# Side-chain swaps in a nanobody against a VOC family protein

The target is a VOC family protein from Pseudomonadota, possibly a single domain of it: MNLIAHVEIPATDLNRAMGFYSAVFGVNFGDIVTIHDNKMAYFPFEEGQDGASGALVQGDVYVPTRDGAIIYLSVQDIDDVLANAVAHGSTVLFPKTPLNESSFVAEIADSEGNRIAIQSI

The starting binder is a nanobody, numbered sequentially along its chain: QVQLVESGGGLVQAGDSLRLSCAASGLTGSFYYMGWFRQAPGREREFVASILDSGTTYYGTDSVKGRFAISRDNAKNTMYLQMNSLKPEDTAVYYCAAATLASGGTVELYWGQGTQVTVSS

Computed backbone of the complex, before any changes:
Amino acid sequence: MNLIAHVEIPATDLNRAMGFYSAVFGVNFGDIVTIHDNKMAYFPFEEGQDGASGALVQGDVYVPTRDGAIIYLSVQDIDDVLANAVAHGSTVLFPKTPLNESSFVAEIADSEGNRIAIQSI
Amino acid sequence: QVQLVESGGGLVQAGDSLRLSCAASGLTGSFYYMGWFRQAPGREREFVASILDSGTTYYGTDSVKGRFAISRDNAKNTMYLQMNSLKPEDTAVYYCAAATLASGGTVELYWGQGTQVTVSS
Repeated sequence: MNLIAHVEIPATDLNRAMGFYSAVFGVNFGDIVTIHDNKMAYFPFEEGQDGASGALVQGDVYVPTRDGAIIYLSVQDIDDVLANAVAHGSTVLFPKTPLNESSFVAEIADSEGNRIAIQSI
Repeated sequence: QVQLVESGGGLVQAGDSLRLSCAASGLTGSFYYMGWFRQAPGREREFVASILDSGTTYYGTDSVKGRFAISRDNAKNTMYLQMNSLKPEDTAVYYCAAATLASGGTVELYWGQGTQVTVSS
């Protein structure tokens, strides 16, 4: 059993964050859901696929930061993400770097100011 | 020197179509990323659509999806935006953007001068 079950990425402006992740990662969000006064936009999640569930969340305790836990998003092509991110005003915080013989990592700033890592499959 | 020149803008009526072109010069290869952004009076620049050298496309809001189609001709270093079923809300200056991607992940972004699209009701 994998220990990480769910991940939440804080947003100051949820609609802005949804736009960024859609344009940079190609994510199609469903409707915004309200849970305990927090607004949630869930990433698509399929039972039986690798990875944990996750959401963009706007709420009082959800404060974007570059100094917190680093969430790694799996991407098919890291170059696509880097090009899209810079076109949308992002800053590359850690350059494209080999992780092993077949995969790379990098880090970007999202629209909310979080440090987000990306890892090629 | 890299230059991006937009063309095809103009004044049309609601329901009409327009095709925008962005011709790039000054680069011996092709751009990794090409995209369209727009800016209406009193509003911030917003993403419309982009296309990678692979042919993968991304679209902004649902309001443009299904009405607008982006394409590119890598041999000509030219990108197109087909805009159908135009609405007064589509009135804006449309900007071409293009980016190179170096082997180390460095992205260099270039912008065109813009072309005016005006949709009367």

Every structure and binding outcome here comes from computation, not from measurement.

Variant 1. The first reference is the starting binder, and the swap is Y58→R in CDR2. The tyrosine rests against target A23, G26 and N84 and hydrogen-bonds to N84. With Y58→R, the binder is expected to bind far less tightly. No reliable bound structure emerges, so we can only infer that this arrangement depends on the ring or its hydrogen bond.

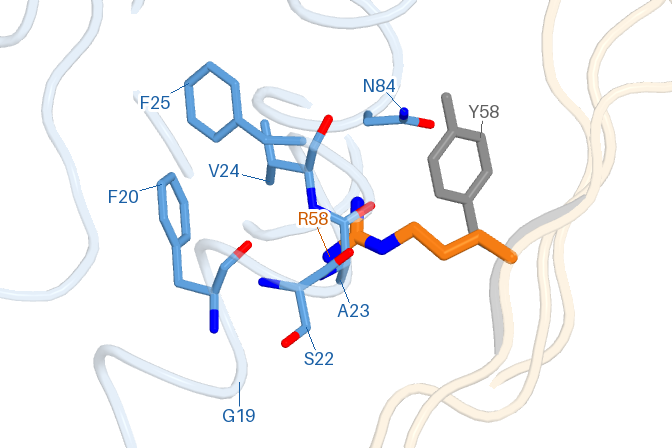
Y58→R overlaid on the reference pose near target A23, V24 and N84, with the old side chain gray, the new one orange and target residues blue. Only one of the repeated predictions is pictured each time, with dashes for its possible hydrogen bonds; the text goes by what most predictions agree on, which may be fewer bonds.

Variant 2. Y33→W enlarges a CDR1 ring that lies against A83, N84 and A87 on a target helix. The binder with Y33→W is a much weaker predicted hit than the reference. Its placement is uncertain, perhaps because the larger indole does not fit while its neighbours stay unchanged.

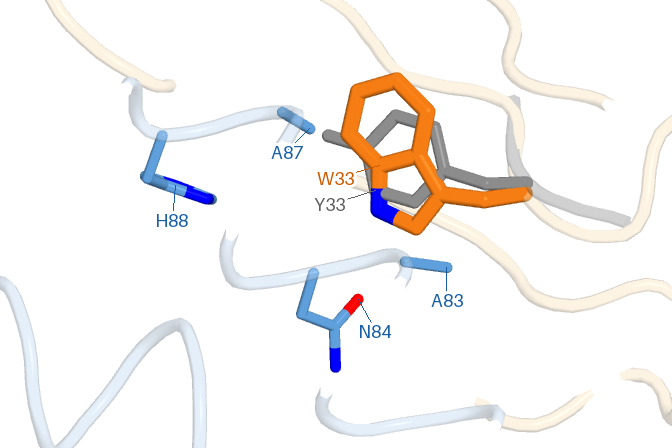
Y33→W overlaid on the reference pose beside target A83, N84 and A87.

Variant 3. Two swaps in CDR3 come together, L101→Y and T106→D. The leucine touches target D79, while the threonine has no lasting contact. Here is what the pair does in the model: it sharply lowers affinity. There is no dependable complex to inspect, and we cannot yet separate the added bulk from the added charge.

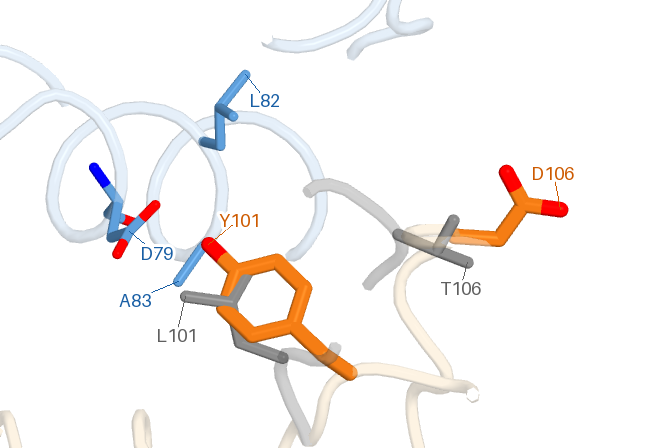
L101→Y and T106→D overlaid on the reference pose near target D79, L82 and A83.

Variant 4. Now L101→Y comes alone, again replacing the leucine beside target D79. As I read the prediction, this swap is a large loss for binding. The binder again finds no clear placement. The tyrosine is thus enough to upset the starting design, though the contacts do not tell us why.

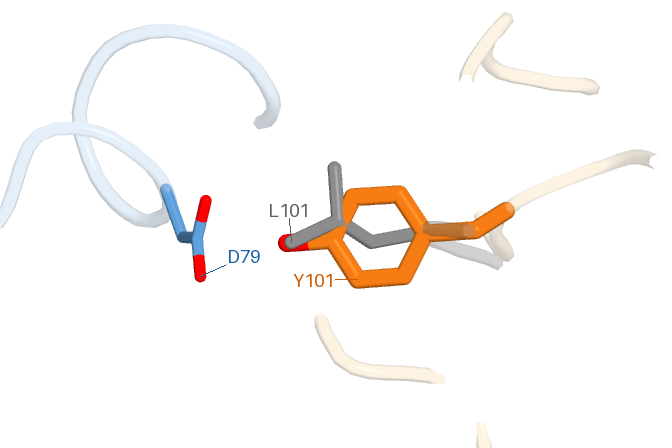
L101→Y overlaid on the reference pose beside target D79.

Variant 5. We pair Y32→F in CDR1 with L109→I in CDR3. The tyrosine contacts target D79, D80 and A83 and hydrogen-bonds to both the side chain and backbone of D80; the leucine touches target A87. Compared with the reference, the pair produces much looser predicted binding. The bound geometry is unresolved, and either the missing hydroxyl or isoleucine's different branching could be responsible.

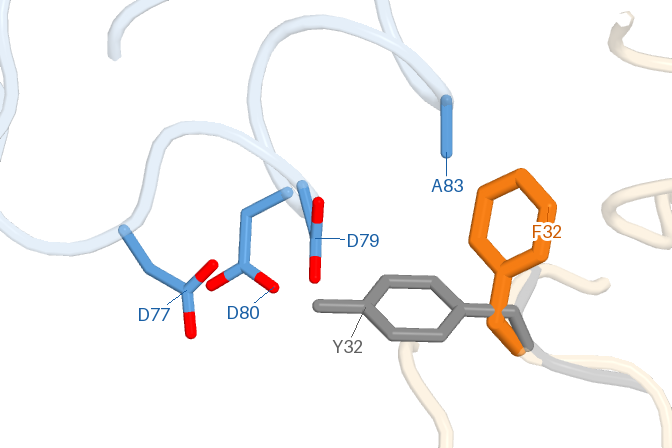
Y32→F overlaid on the reference pose near target D79, D80 and A83.

Variant 6. This variant combines Y33→W, T56→S and Y58→R. Binder Y33 meets target A83, N84 and A87, T56 in CDR2 makes no persistent contact, and Y58 meets target A23, G26 and N84. With these swaps, the binder is predicted to grip the target better, and it becomes the reference.

The interface rearranges. Binder W33 lies against target D80 and A83 and hydrogen-bonds to D80, while binder S56 grazes target D77. The new arginine forms a salt bridge with D80 and hydrogen-bonds to the backbone of target A23 and V24. Binder S50 also bonds to D80 as binder Y32 lets go of it, and framework residues F37 and W111 reach target A87. Two of these swaps are harmful alone, so the gain probably comes from cooperation around the D80 carboxylate, and no single swap can take the credit.

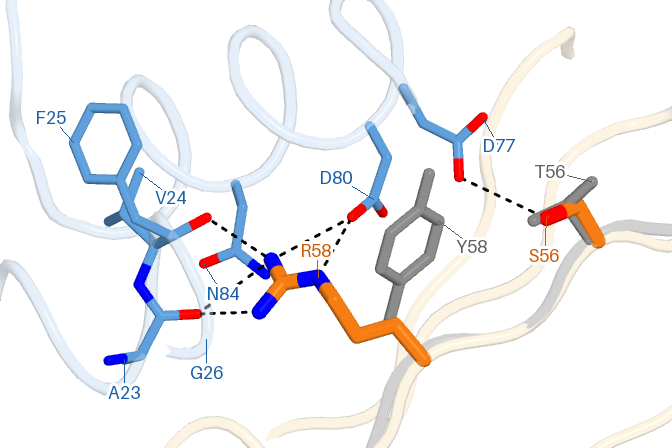
Y58→R and T56→S near target A23, V24, D77 and D80, with the old binder overlaid on the new pose.

Variant 7. G105→A adds a methyl group in CDR3, where the glycine brushes target loop residues P95 and K96. With G105→A, the binder is expected to bind far less tightly. No trustworthy complex results. Glycine takes little room and allows unusual backbone angles, and the loop may need either property.

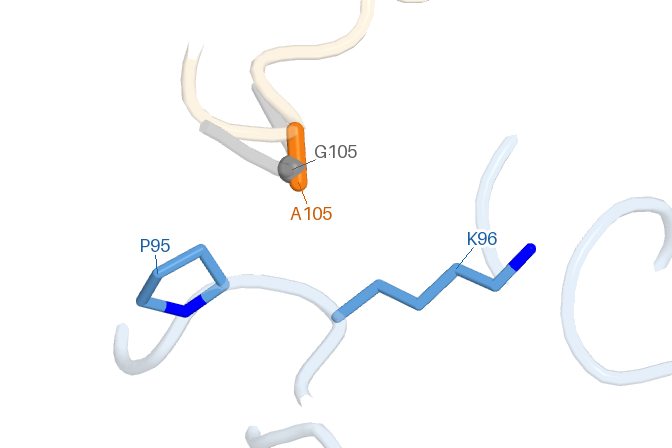
G105→A beside target P95 and K96.

Variant 8. L52→R replaces a CDR2 leucine that sits against target D79 and D80. The binder with L52→R is a stronger predicted hit and becomes the reference. The arginine keeps contact with D80 and forms a salt bridge with target D77. Binder W33 gains contact with target A87, while binder S50 loses its bond to D80. A positive charge plausibly suits this cluster of aspartates.

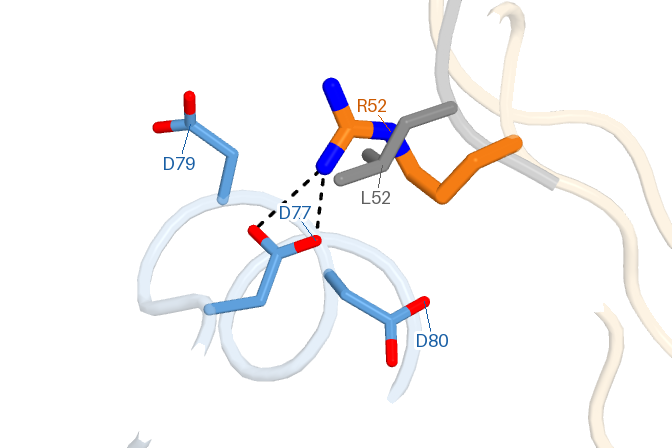
L52→R among target D77, D79 and D80.

Variant 9. G105→P changes a glycine that now shares a backbone hydrogen bond with target K96. Here is what the swap does in the model: it lowers affinity. The proline lies against target P95 and K96, but the hydrogen bond is gone. Since alanine also fares poorly, glycine's small size or flexibility probably matters here.

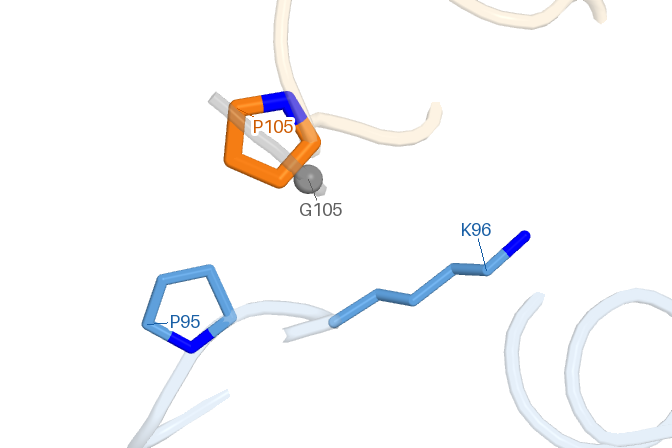
G105→P beside target P95 and K96.

Variant 10. R52→L comes with L101→Y. The arginine bridges to target D77 and touches D80, while binder L101 only skims target D79 and K96. As I read the prediction, the pair is a gain for binding, and this variant becomes the reference.

Binder L52 returns to target D79 and D80, and binder Y101 both leans on D79 and hydrogen-bonds to it. Binder S50 regains its bond to D80, and framework F47 shifts from target H88 to N84. The contact of binder W33 with target A87 goes, as does the backbone bond of binder G105. This sequence is simply variant 6 plus L101→Y, which isolates the tyrosine as the improvement over that design. The same swap is damaging in variant 4, so the rearranged interface probably lets its hydroxyl reach D79.

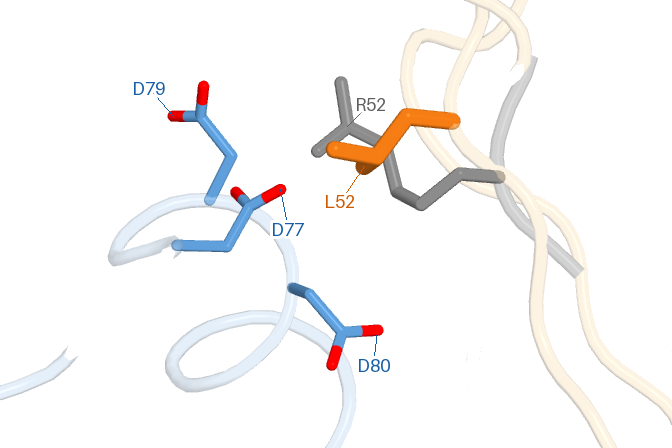
R52→L among target D77, D79 and D80.

Variant 11. F31→L and Y32→F both lie in CDR1. Binder F31 has no regular partner, while Y32 touches target D79 and A83 and hydrogen-bonds to the D79 backbone. Compared with the reference, the pair produces roughly equivalent predicted binding, and we keep the reference. The leucine makes no stable contact, and the new phenylalanine keeps both ring contacts without the hydrogen bond, which suggests that bond adds little.

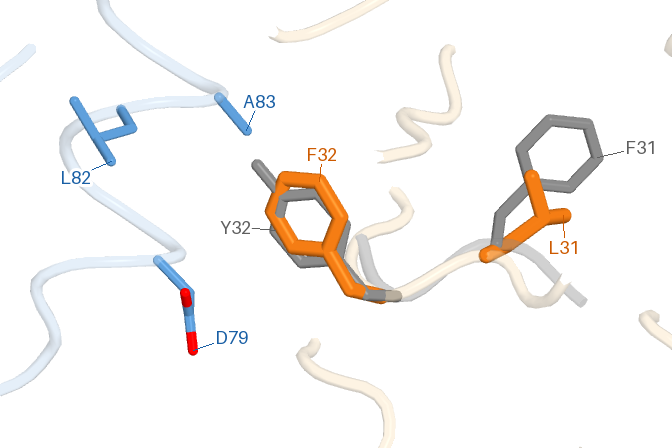
Y32→F and F31→L near target D79, L82 and A83.

Variant 12. T100→S removes a methyl group from a CDR3 residue with no consistent target contact. With T100→S, the binder is predicted to grip the target far worse. The model cannot place it with confidence. The contacts do not explain this, although threonine's branched side chain may help shape the loop that carries binder Y101.

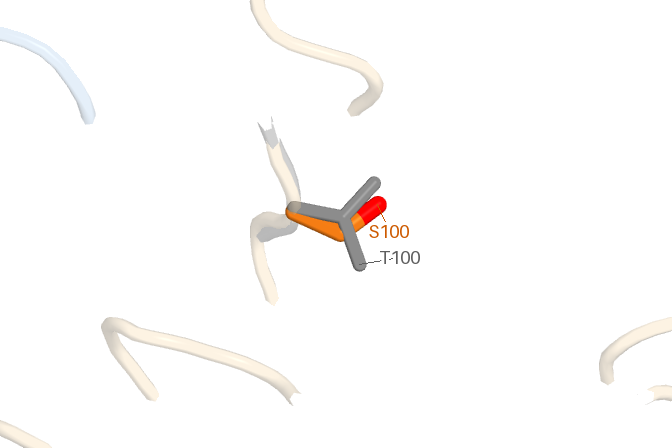
T100→S overlaid on the reference pose, with no target residue close enough to draw.

Variant 13. Y32→F comes alone, removing the hydroxyl from a ring that meets target D79 and A83 and bonds to the D79 backbone. With Y32→F, the binder is expected to bind about as tightly, so the reference stays. Both ring contacts survive the loss of the hydrogen bond. In this arrangement the ring appears to do the work, though that need not hold for the starting design.

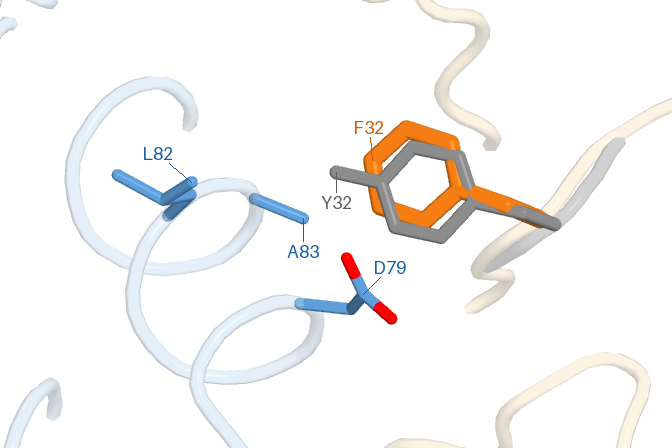
Y32→F beside target D79, L82 and A83.

Variant 14. The swaps are W33→Y, L52→K and R58→E. The tryptophan touches target D80, A83 and N84 and bonds to D80, and the leucine meets target D79 and D80. The arginine bridges to D80 and bonds to the backbone of target A23 and V24. The binder with this trio is a much weaker predicted hit, with no credible bound structure. Glutamate would repel D80 and cannot donate to backbone carbonyls, making it a plausible culprit, but no swap is isolated.

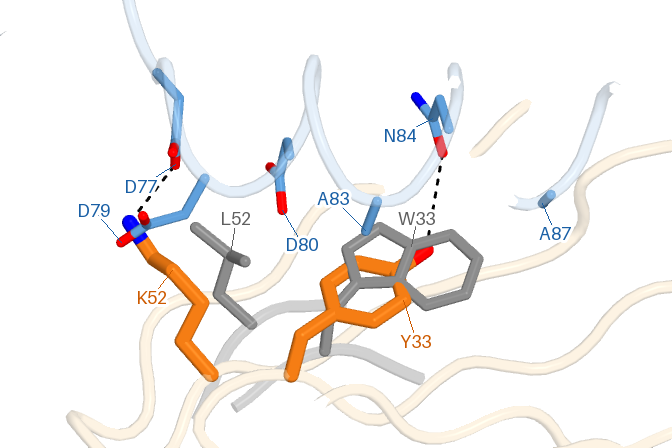
W33→Y and L52→K near target D77, D79, D80, A83 and N84.

Variant 15. The same binder positions now take W33→Y, L52→F and R58→F. All three old residues meet target D80, through a hydrogen bond, nonpolar contact and a salt bridge respectively. Here is what the trio does in the model: it greatly lowers affinity. No convincing complex forms. There is no added negative charge this time, so dismantling the network around D80 may be enough, although the bulk at binder position 52 could contribute.

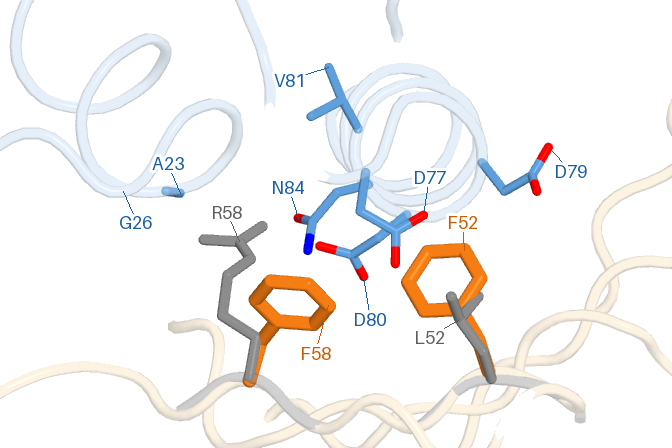
R58→F and L52→F overlaid on the reference pose near target A23, D79, D80 and N84.

Variant 16. F31→L comes alone, at a CDR1 position that makes no sustained target contact. As I read the prediction, it is a non-event for binding, and the reference stays. The leucine also finds no steady partner, consistent with a position outside the interface.

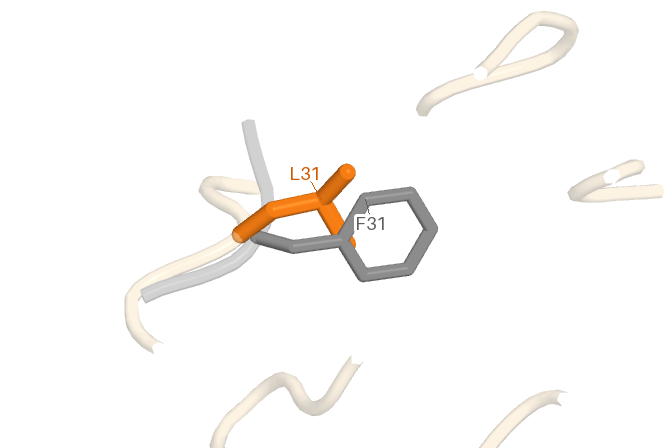
F31→L, with no target residue close enough to draw.

The best design overall is variant 10, which carries Y33→W, T56→S, Y58→R and L101→Y. It is predicted to bind far better than the starting binder, with a confidently modelled interface.

Its sequence is: QVQLVESGGGLVQAGDSLRLSCAASGLTGSFYWMGWFRQAPGREREFVASILDSGSTRYGTDSVKGRFAISRDNAKNTMYLQMNSLKPEDTAVYYCAAATYASGGTVELYWGQGTQVTVSS

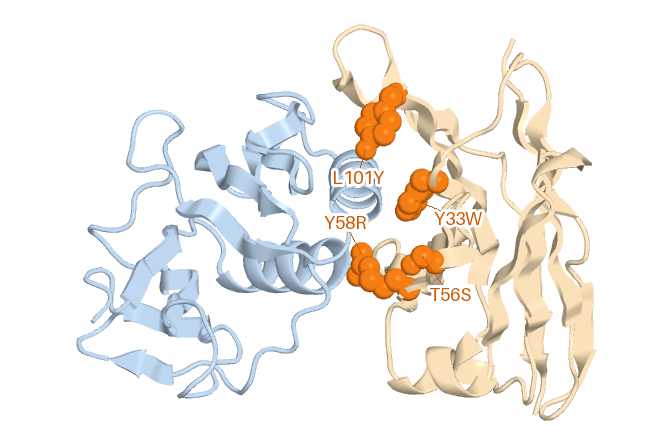
The final complex, with the target pale blue, the binder pale orange and the side chains that differ from the start as orange spheres.

For this target, the predictions favor a binder that covers the helix from D79 to H88, offering hydrogen-bond donors to its acidic end and nonpolar surface to the rest. Target D80 is the centre, held by the binder's W33 indole, S50 hydroxyl and positively charged R58, which also reaches the backbone of target A23 and V24. Target D79 is served by a tyrosine at binder position 101 and an aromatic ring at 32, with or without a hydroxyl. At binder position 52, leucine works alongside Y101, while arginine helps in the design with L101. Further along, hydrophobic binder residues F37, F47, V107, L109 and W111 cover target N84, V86, A87 and H88.

The predictions argue against replacing binder G105 or T100, and against removing W33 and R58 together. They also warn against adding W33, R58 or Y101 singly to the starting binder, because each appears useful only with suitable neighbours.